# Fitting a minibinder to thioredoxin

A tryptophan presents its broad, flat ring on the surface of thioredoxin, beside the pair of cysteines this protein uses to reduce disulfides. The patch around it is the site for a helical minibinder of 88 residues.

Target sequence: MTKDGELLTVTDDSFDREVLESDIPVLVDFWAPWCGPCRMIAPVVEELAKDYEGRLSVAKVNVDENPATAQRYQVMGIPTLILFKNGQAVERFVGYMPKEDLERKIDALL

Starting binder: SVEERLEKVILELARIFAKIKKEEFTYELLKNSRERYRDKPDIMVKFLKEAFEYEAREQEDIDKKLAKEFKEKLKEAEKLVKELKKLQ

Backbone model:
Amino acid sequence: MTKDGELLTVTDDSFDREVLESDIPVLVDFWAPWCGPCRMIAPVVEELAKDYEGRLSVAKVNVDENPATAQRYQVMGIPTLILFKNGQAVERFVGYMPKEDLERKIDALL
Amino acid sequence: SVEERLEKVILELARIFAKIKKEEFTYELLKNSRERYRDKPDIMVKFLKEAFEYEAREQEDIDKKLAKEFKEKLKEAEKLVKELKKLQ
Repeated sequence: MTKDGELLTVTDDSFDREVLESDIPVLVDFWAPWCGPCRMIAPVVEELAKDYEGRLSVAKVNVDENPATAQRYQVMGIPTLILFKNGQAVERFVGYMPKEDLERKIDALL
Repeated sequence: SVEERLEKVILELARIFAKIKKEEFTYELLKNSRERYRDKPDIMVKFLKEAFEYEAREQEDIDKKLAKEFKEKLKEAEKLVKELKKLQ
């Protein structure tokens, strides 16, 4: 296995390897330190990484440091979560969303 | 109208914050966030205030002229939010 189901810090340089080439789905959290709602969703995505260990990885992309990846996926607001499956973006969630809503949407796509 | 003035002040705050960050992409993110919070301008003003407070704390070399401009416009935005709530 080239990748595990953990909380990952991903950069422009590592995105293809850690997200697109992942053997399991990856939920990517696009965020910035100055973004209040991003800080609110951070513990939610950390819980998802733990709850879905082995079935889903969670990756965090800081858009201040990694603008190329944010632009590649047309991130126009933050926080934005994008679910990747088999190297393809299959769902996008923009803005804060409660954990239970995210779980329902993720479960439907696994 | 109060709503129109507040919208303009919110966009100006976003422009000033983007200059503080020295990143044009930041302005686009904030402009799009304004559209999502169109009917809740108090939340958008709070978002901008908290973003500025983060950068003011973290940047040791923050442009003092821009920071002053942001604070003055923020006071105007907060006043307009209070005026808007009185019209309900």

All structures and binding changes described here are computational predictions, not laboratory observations.

Each trial makes several swaps in the baseline, the best design so far, and is compared with it. Swaps always refer to the binder, and thioredoxin's residues are marked as the target's.

## Trial 1: Phe17→Ser + Asn32→Tyr

Problem: What happens when helix 1 gives up a ring and helix 2 acquires one?

Solution: The variant is predicted to bind much more weakly, so the baseline stays. Phe17 originally rests against target Trp34, while Asn32 touches target Met76 and hydrogen-bonds to its backbone. Serine may be too small for the first role and tyrosine too long for the second, but no reliable pose emerges to show this.

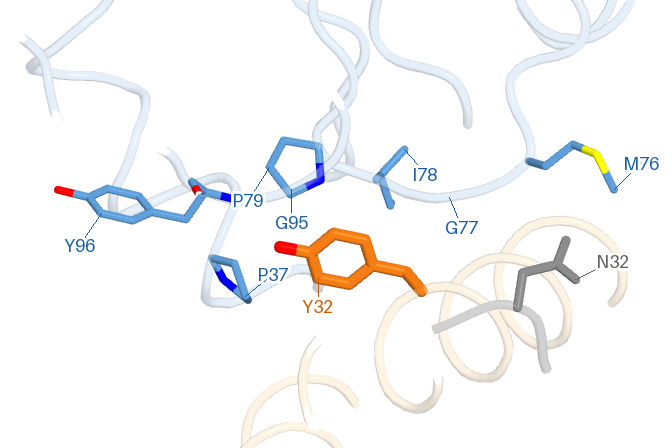
Asn32→Tyr overlaid on the baseline pose, with the old side chain gray, the new one orange and target residues, including Met76, Gly77 and Ile78, blue. Throughout, dashed lines are the polar contacts of just the one model drawn; the discussion ignores those that don't recur across predictions.

## Trial 2: Glu23→Leu + Asn32→Ile + Tyr54→Asp

Problem: How do hydrophobic residues in the first loop and helix 2 combine with an acid in helix 3?

Solution: Predicted binding is far weaker, and the swaps are dropped. Leucine removes a negative charge near target Asp64, but isoleucine cannot make Asn32's side-chain hydrogen bond, and aspartate lacks the ring that Tyr54 lays against target Pro33 and Trp34. Those losses may dominate, though the variant's placement is uncertain.

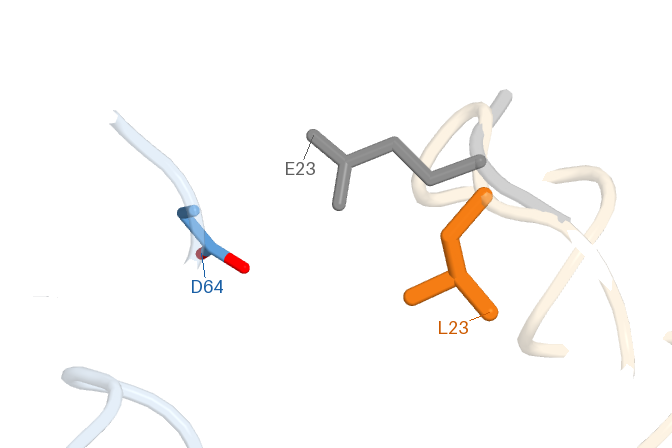
Glu23→Leu overlaid on the baseline pose beside target Asp64.

## Trial 3: Phe17→Val + Ser33→Ala + Glu55→Trp

Problem: What follows from trimming helices 1 and 2 while adding bulk to helix 3?

Solution: This design is expected to bind much more weakly and is set aside. In the baseline, Ser33 grazes target Ile78 and Glu55 sits near the like charge of target Asp64. The new contacts are unresolved, but valine probably covers less of target Trp34 than Phe17 does, and the added tryptophan may not fit.

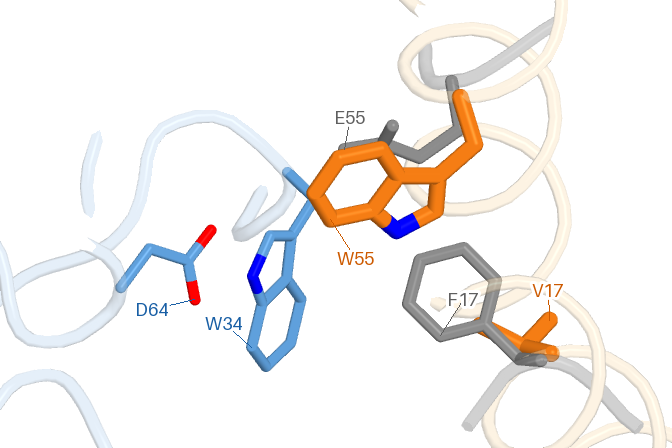
Glu55→Trp and Phe17→Val with target Trp34 and Asp64.

## Trial 4: Glu23→Asn + Thr26→Ile + Leu30→Tyr

Problem: How does the binder respond to a neutral loop residue and two larger side chains on helix 2?

Solution: It is predicted to bind more weakly, leaving the baseline in place. Asparagine removes the charge near target Asp64, while the other swaps enlarge two residues that touch target Trp34. Crowding is possible, but without a dependable pose the cause stays open.

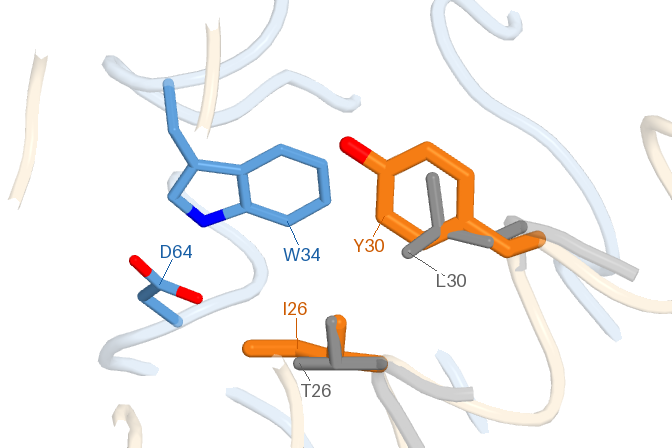
Thr26→Ile and Leu30→Tyr with target Trp34 and Asp64.

## Trial 5: Thr26→Leu + Asn32→Tyr

Problem: What if two small polar residues on helix 2 both grow?

Solution: Computed binding weakens sharply, and neither swap is kept. Thr26 normally meets target Trp34, and Asn32 the backbone of target Met76; their replacements cannot be placed reliably. Every variant lacking Asn32 has fared badly, which suggests that its compact amide matters, although it has never changed alone.

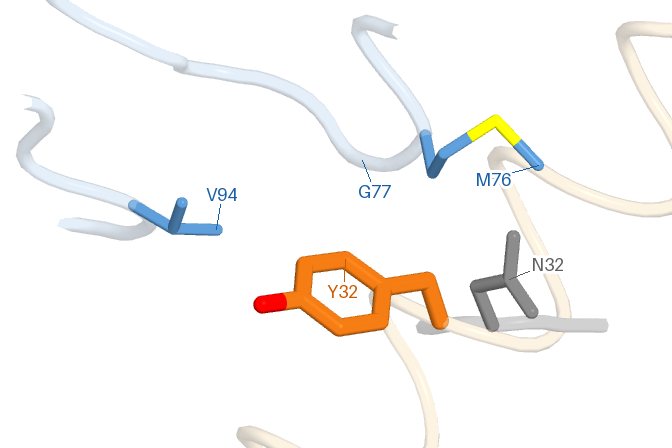
Asn32→Tyr with target Met76, Gly77 and Val94.

## Trial 6: Lys21→Glu + Phe47→Asn + Tyr54→Phe

Problem: What comes of reversing a charge on helix 1 and altering two aromatics on helix 3?

Solution: The design is predicted to bind far more weakly and is discarded. Lys21 lies against target Trp34 and forms a salt bridge with target Asp64, which glutamate would probably repel. Also removed are Phe47's ring, which touches target Trp34, Cys35 and Pro37, and Tyr54's hydroxyl. No clear pose separates these effects.

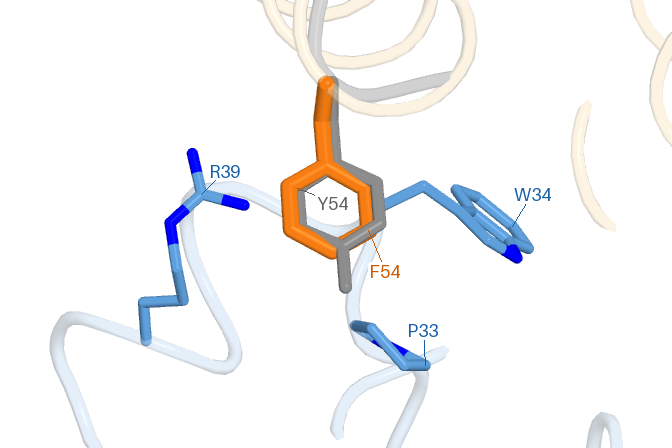
Tyr54→Phe overlaid on the baseline pose near target Pro33, Trp34 and Arg39.

## Trial 7: Arg5→Glu + Phe25→Lys + Ala51→Ser

Problem: How do a charge reversal on helix 1, a lysine on helix 2 and a hydroxyl on helix 3 play out?

Solution: Much weaker binding is predicted, so the baseline holds. Arg5 has no lasting target contact, but Phe25 leans on target Ala70 and Gln71, and Ala51 on target Trp34. Burying polar groups at either spot could be costly, though the new arrangement is unknown.

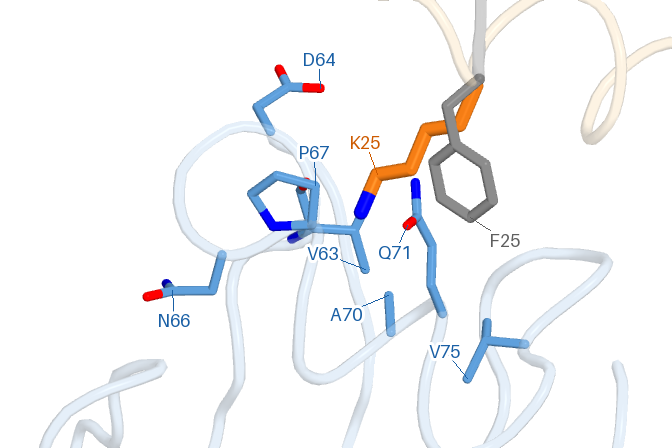
Phe25→Lys overlaid on the baseline pose near target Ala70, Gln71 and Val75.

## Trial 8: Phe25→Leu + Glu28→Ile + Tyr54→Glu

Problem: What is the effect of two aliphatic residues on helix 2 and a glutamate on helix 3?

Solution: The variant is modelled as binding much more weakly and goes no further. Glu28 only brushes target Met76, so the likelier costs are Phe25's ring beside target Ala70 and Tyr54's beside target Pro33 and Trp34. This is an inference, since the variant has no trustworthy pose.

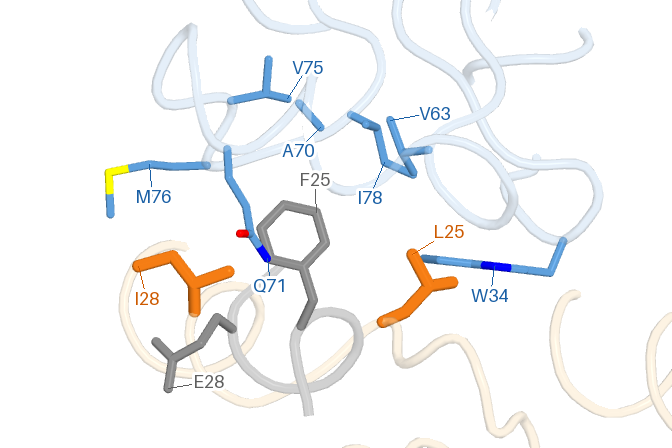
Phe25→Leu and Glu28→Ile overlaid on the baseline pose near target Ala70, Val75 and Met76.

## Trial 9: Thr26→Val + Phe47→Asn + Glu60→Lys

Problem: What if helix 2 loses a hydroxyl, helix 3 loses a ring and a loop charge flips?

Solution: The design is predicted to bind more tightly and becomes the baseline. Valine, a nonpolar match for threonine's shape, keeps the contact with target Trp34. Asn47 retains target Pro37 but releases target Trp34 and Cys35, and position 60 has no steady contact before or after.

Elsewhere, binder Arg36 gains a hydrogen bond to the backbone of target Ile78, binder Glu50 forms a salt bridge with target Arg39, and binder Glu23 no longer sits close to target Asp64. The binder may be settling differently. Phe47→Asn also appeared in trial 6, so its companions there now look more suspect.

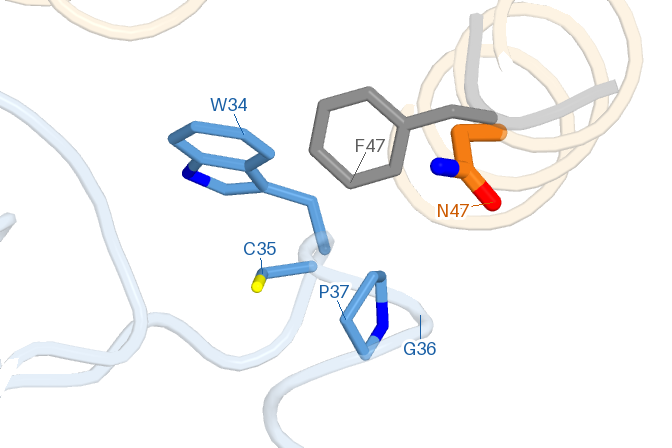
Phe47→Asn with target Trp34, Cys35, Gly36 and Pro37.

## Trial 10: Leu29→Ser + Tyr37→Trp

Problem: How does helix 2 fare with one residue shrunk and another enlarged?

Solution: Predicted binding becomes far weaker, and both swaps are dropped. Leu29 spans target Trp34, Met76, Gly77 and Ile78, whereas Tyr37 merely skims target Pro37. No convincing pose is found, but a small polar serine would plausibly leave leucine's space unfilled.

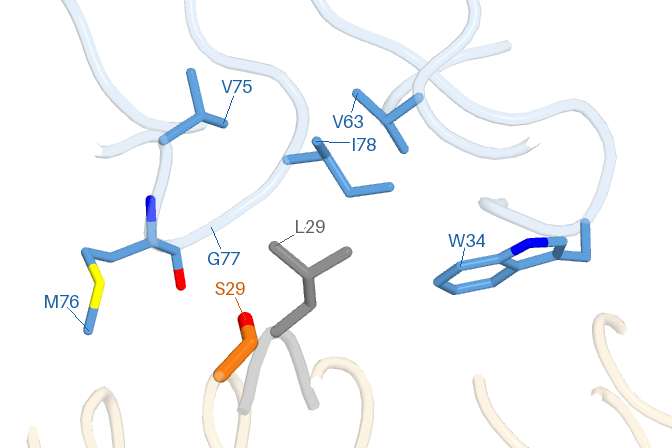
Leu29→Ser overlaid on the baseline pose among target Trp34, Met76, Gly77 and Ile78.

## Trial 11: Ser33→Glu + Lys49→Arg + Leu74→Met

Problem: What does an acid on helix 2 do alongside conservative swaps on helices 3 and 4?

Solution: Tighter binding is predicted, and all three swaps carry forward. None of the old residues touches the target steadily in the baseline. Of the new ones, only Glu33 reaches it, grazing target Pro37, while binder Asn32 loses its packing against target Met76. These contacts do not explain the gain.

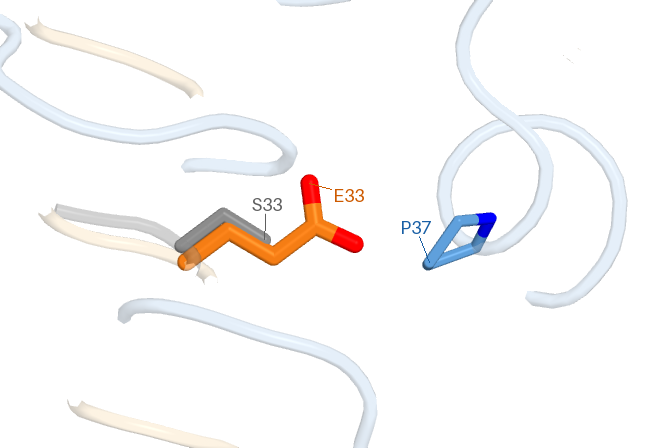
Ser33→Glu beside target Pro37.

## Trial 12: Lys21→Arg + Leu29→Gln + Ala51→Trp

Problem: What results from a different base on helix 1, an amide on helix 2 and a large ring on helix 3?

Solution: The binder is expected to bind much more weakly, so the baseline is unchanged. All three original residues touch target Trp34. Arginine could preserve the salt bridge to target Asp64, but glutamine brings polarity to a hydrophobic contact and tryptophan may overfill alanine's space. The pose is too uncertain to confirm any of this.

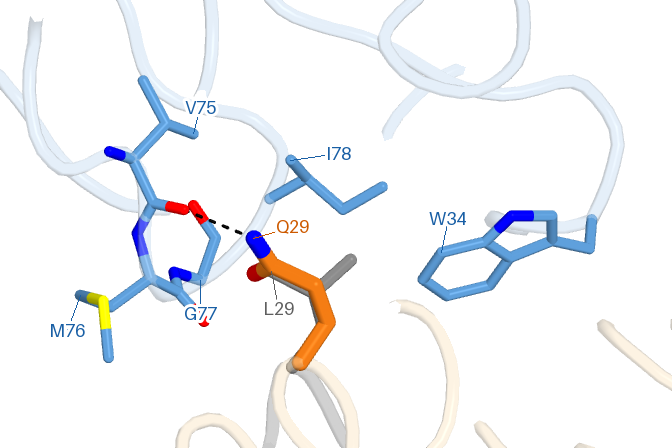
Leu29→Gln with target Trp34, Met76, Gly77 and Ile78.

## Trial 13: Lys22→Gly + Glu23→Asn + Met44→Glu

Problem: What happens when the first loop sheds two charges and helix 3 gains one?

Solution: This variant is predicted to bind more tightly and takes over as the baseline. The old residues have no steady target contacts, and among the new ones only Asn23 lightly touches target Asp64.

Binder Leu29 shifts from target Trp34 to Val75, binder Glu33 meets target Gly77, and binder Asn32 trades its hydrogen bond to target Met76 for packing. Glycine and asparagine suit tight turns and may let helix 2 adjust, though no single swap can be credited.

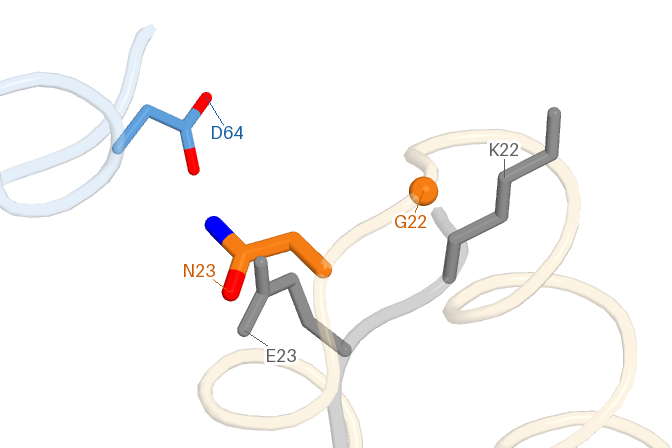
Glu23→Asn and Lys22→Gly near target Asp64.

## Trial 14: Arg34→Tyr + Val81→Leu

Problem: How do a tyrosine on helix 2 and a leucine on helix 4 affect the design?

Solution: Modelled binding tightens, and both swaps join the baseline. Neither position contacts the target steadily before or after, so the effect is presumably indirect. Binder Leu29 returns from target Val75 to Trp34, and binder Asn32 regains its hydrogen bond to target Met76. Binder Glu33, however, loses its contact with target Gly77 and a hydrogen bond to the backbone of target Ile78.

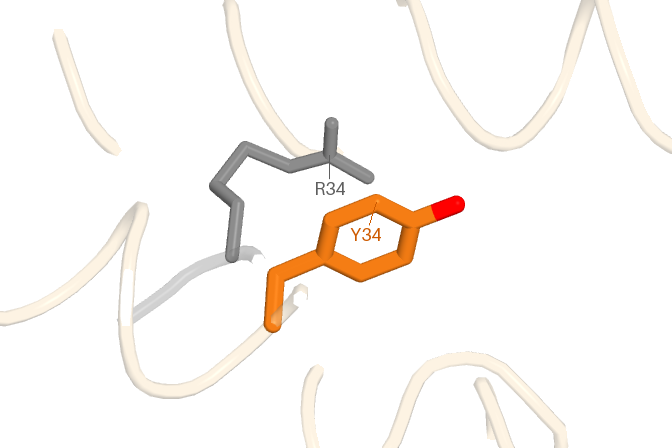
Arg34→Tyr on the binder, with no target residue near enough to be drawn.

## Trial 15: Lys21→Arg + Phe25→Trp + Glu28→Trp

Problem: What do an arginine on helix 1 and two tryptophans on helix 2 bring?

Solution: The design is predicted to bind far more weakly and is not kept. Arg21 preserves the salt bridge with target Asp64 but loses lysine's contact with target Trp34. Phe25 rests on target Ala70 and Val75, whereas Trp25 only grazes the latter. Trp28, like glutamate, hardly touches target Met76. The lost packing apparently outweighs any relief as binder Glu55 leaves the vicinity of target Asp64.

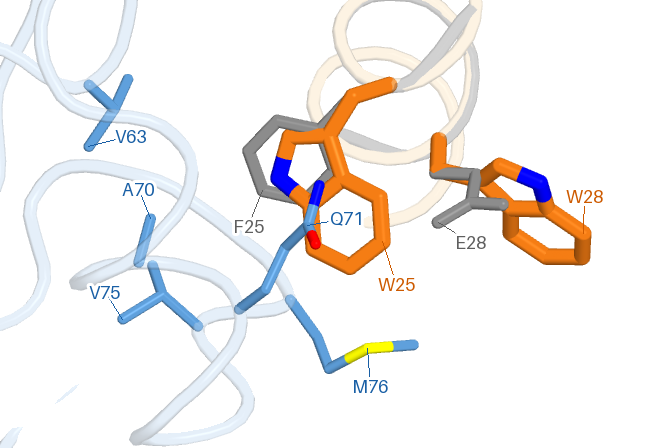
Phe25→Trp and Glu28→Trp with target Ala70, Val75 and Met76.

## Trial 16: Phe25→Ile + Val26→Met + Glu50→Tyr

Problem: What if two hydrophobic residues on helix 2 change shape and an acid on helix 3 turns aromatic?

Solution: Computed binding is much weaker, and the baseline stands. Ile25 loses the contacts with target Ala70 and Val75, while Met26 still touches target Trp34. Tyr50 spreads over target Trp34, Cys35, Gly36 and Arg39 but forfeits the salt bridge. Binder Lys21 and Asn32 also stop packing against target Trp34 and Met76, respectively. Tyrosine's broader contact seems not to repay these losses.

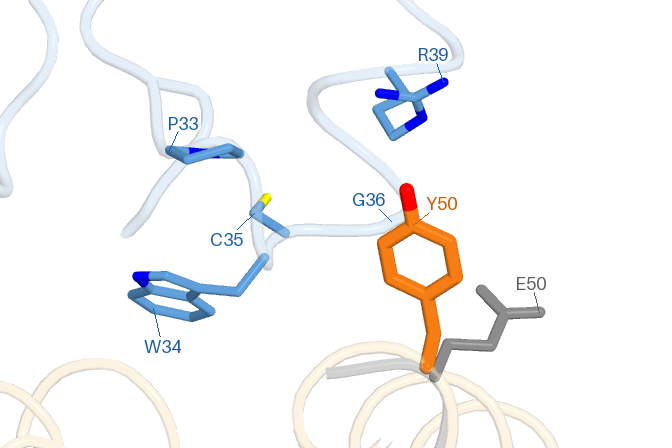
Glu50→Tyr with target Trp34, Cys35, Gly36 and Arg39.

## What thioredoxin wants from a binder

The best design comes from trial 14 and is predicted to bind far more tightly than the start. It combines the swaps of trials 9, 11, 13 and 14.

Final binder: SVEERLEKVILELARIFAKIKGNEFVYELLKNEYERYRDKPDIEVKNLREAFEYEAREQKDIDKKLAKEFKEKMKEAEKLLKELKKLQ

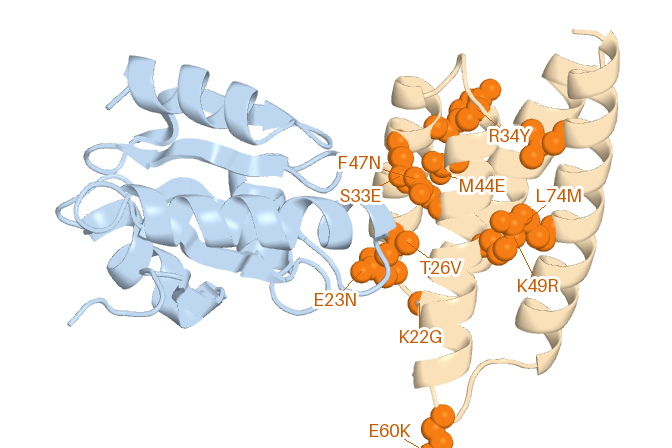
The final complex, with the target pale blue, the binder pale orange and side chains that differ from the start as orange spheres.

The predictions favor a snug, largely hydrophobic pocket around target Trp34. The binder builds it from aromatics at Phe17 and Tyr54, aliphatic side chains at Val26, Leu29 and Leu30, and a small Ala51. Beside it, binder Phe25 covers target Ala70 and Val75, and binder Leu29 reaches the target's Met76 to Ile78 loop.

Around the rim, they favor matched polar partners. Binder Lys21 pairs with target Asp64 while touching target Trp34, binder Glu50 pairs with target Arg39, and binder Asn32 hydrogen-bonds to the backbone of target Met76. Binder Arg36 rests on target Val94, and binder Asn47 meets target Pro37 without needing a ring.

They disfavor combinations that replace the rings at binder positions 17, 25 or 54, make position 29 polar, enlarge position 51 or disturb those polar pairs. The predicted gains come with that core largely preserved and its surroundings adjusted. Because every trial combines swaps, each preference for a single position remains an inference.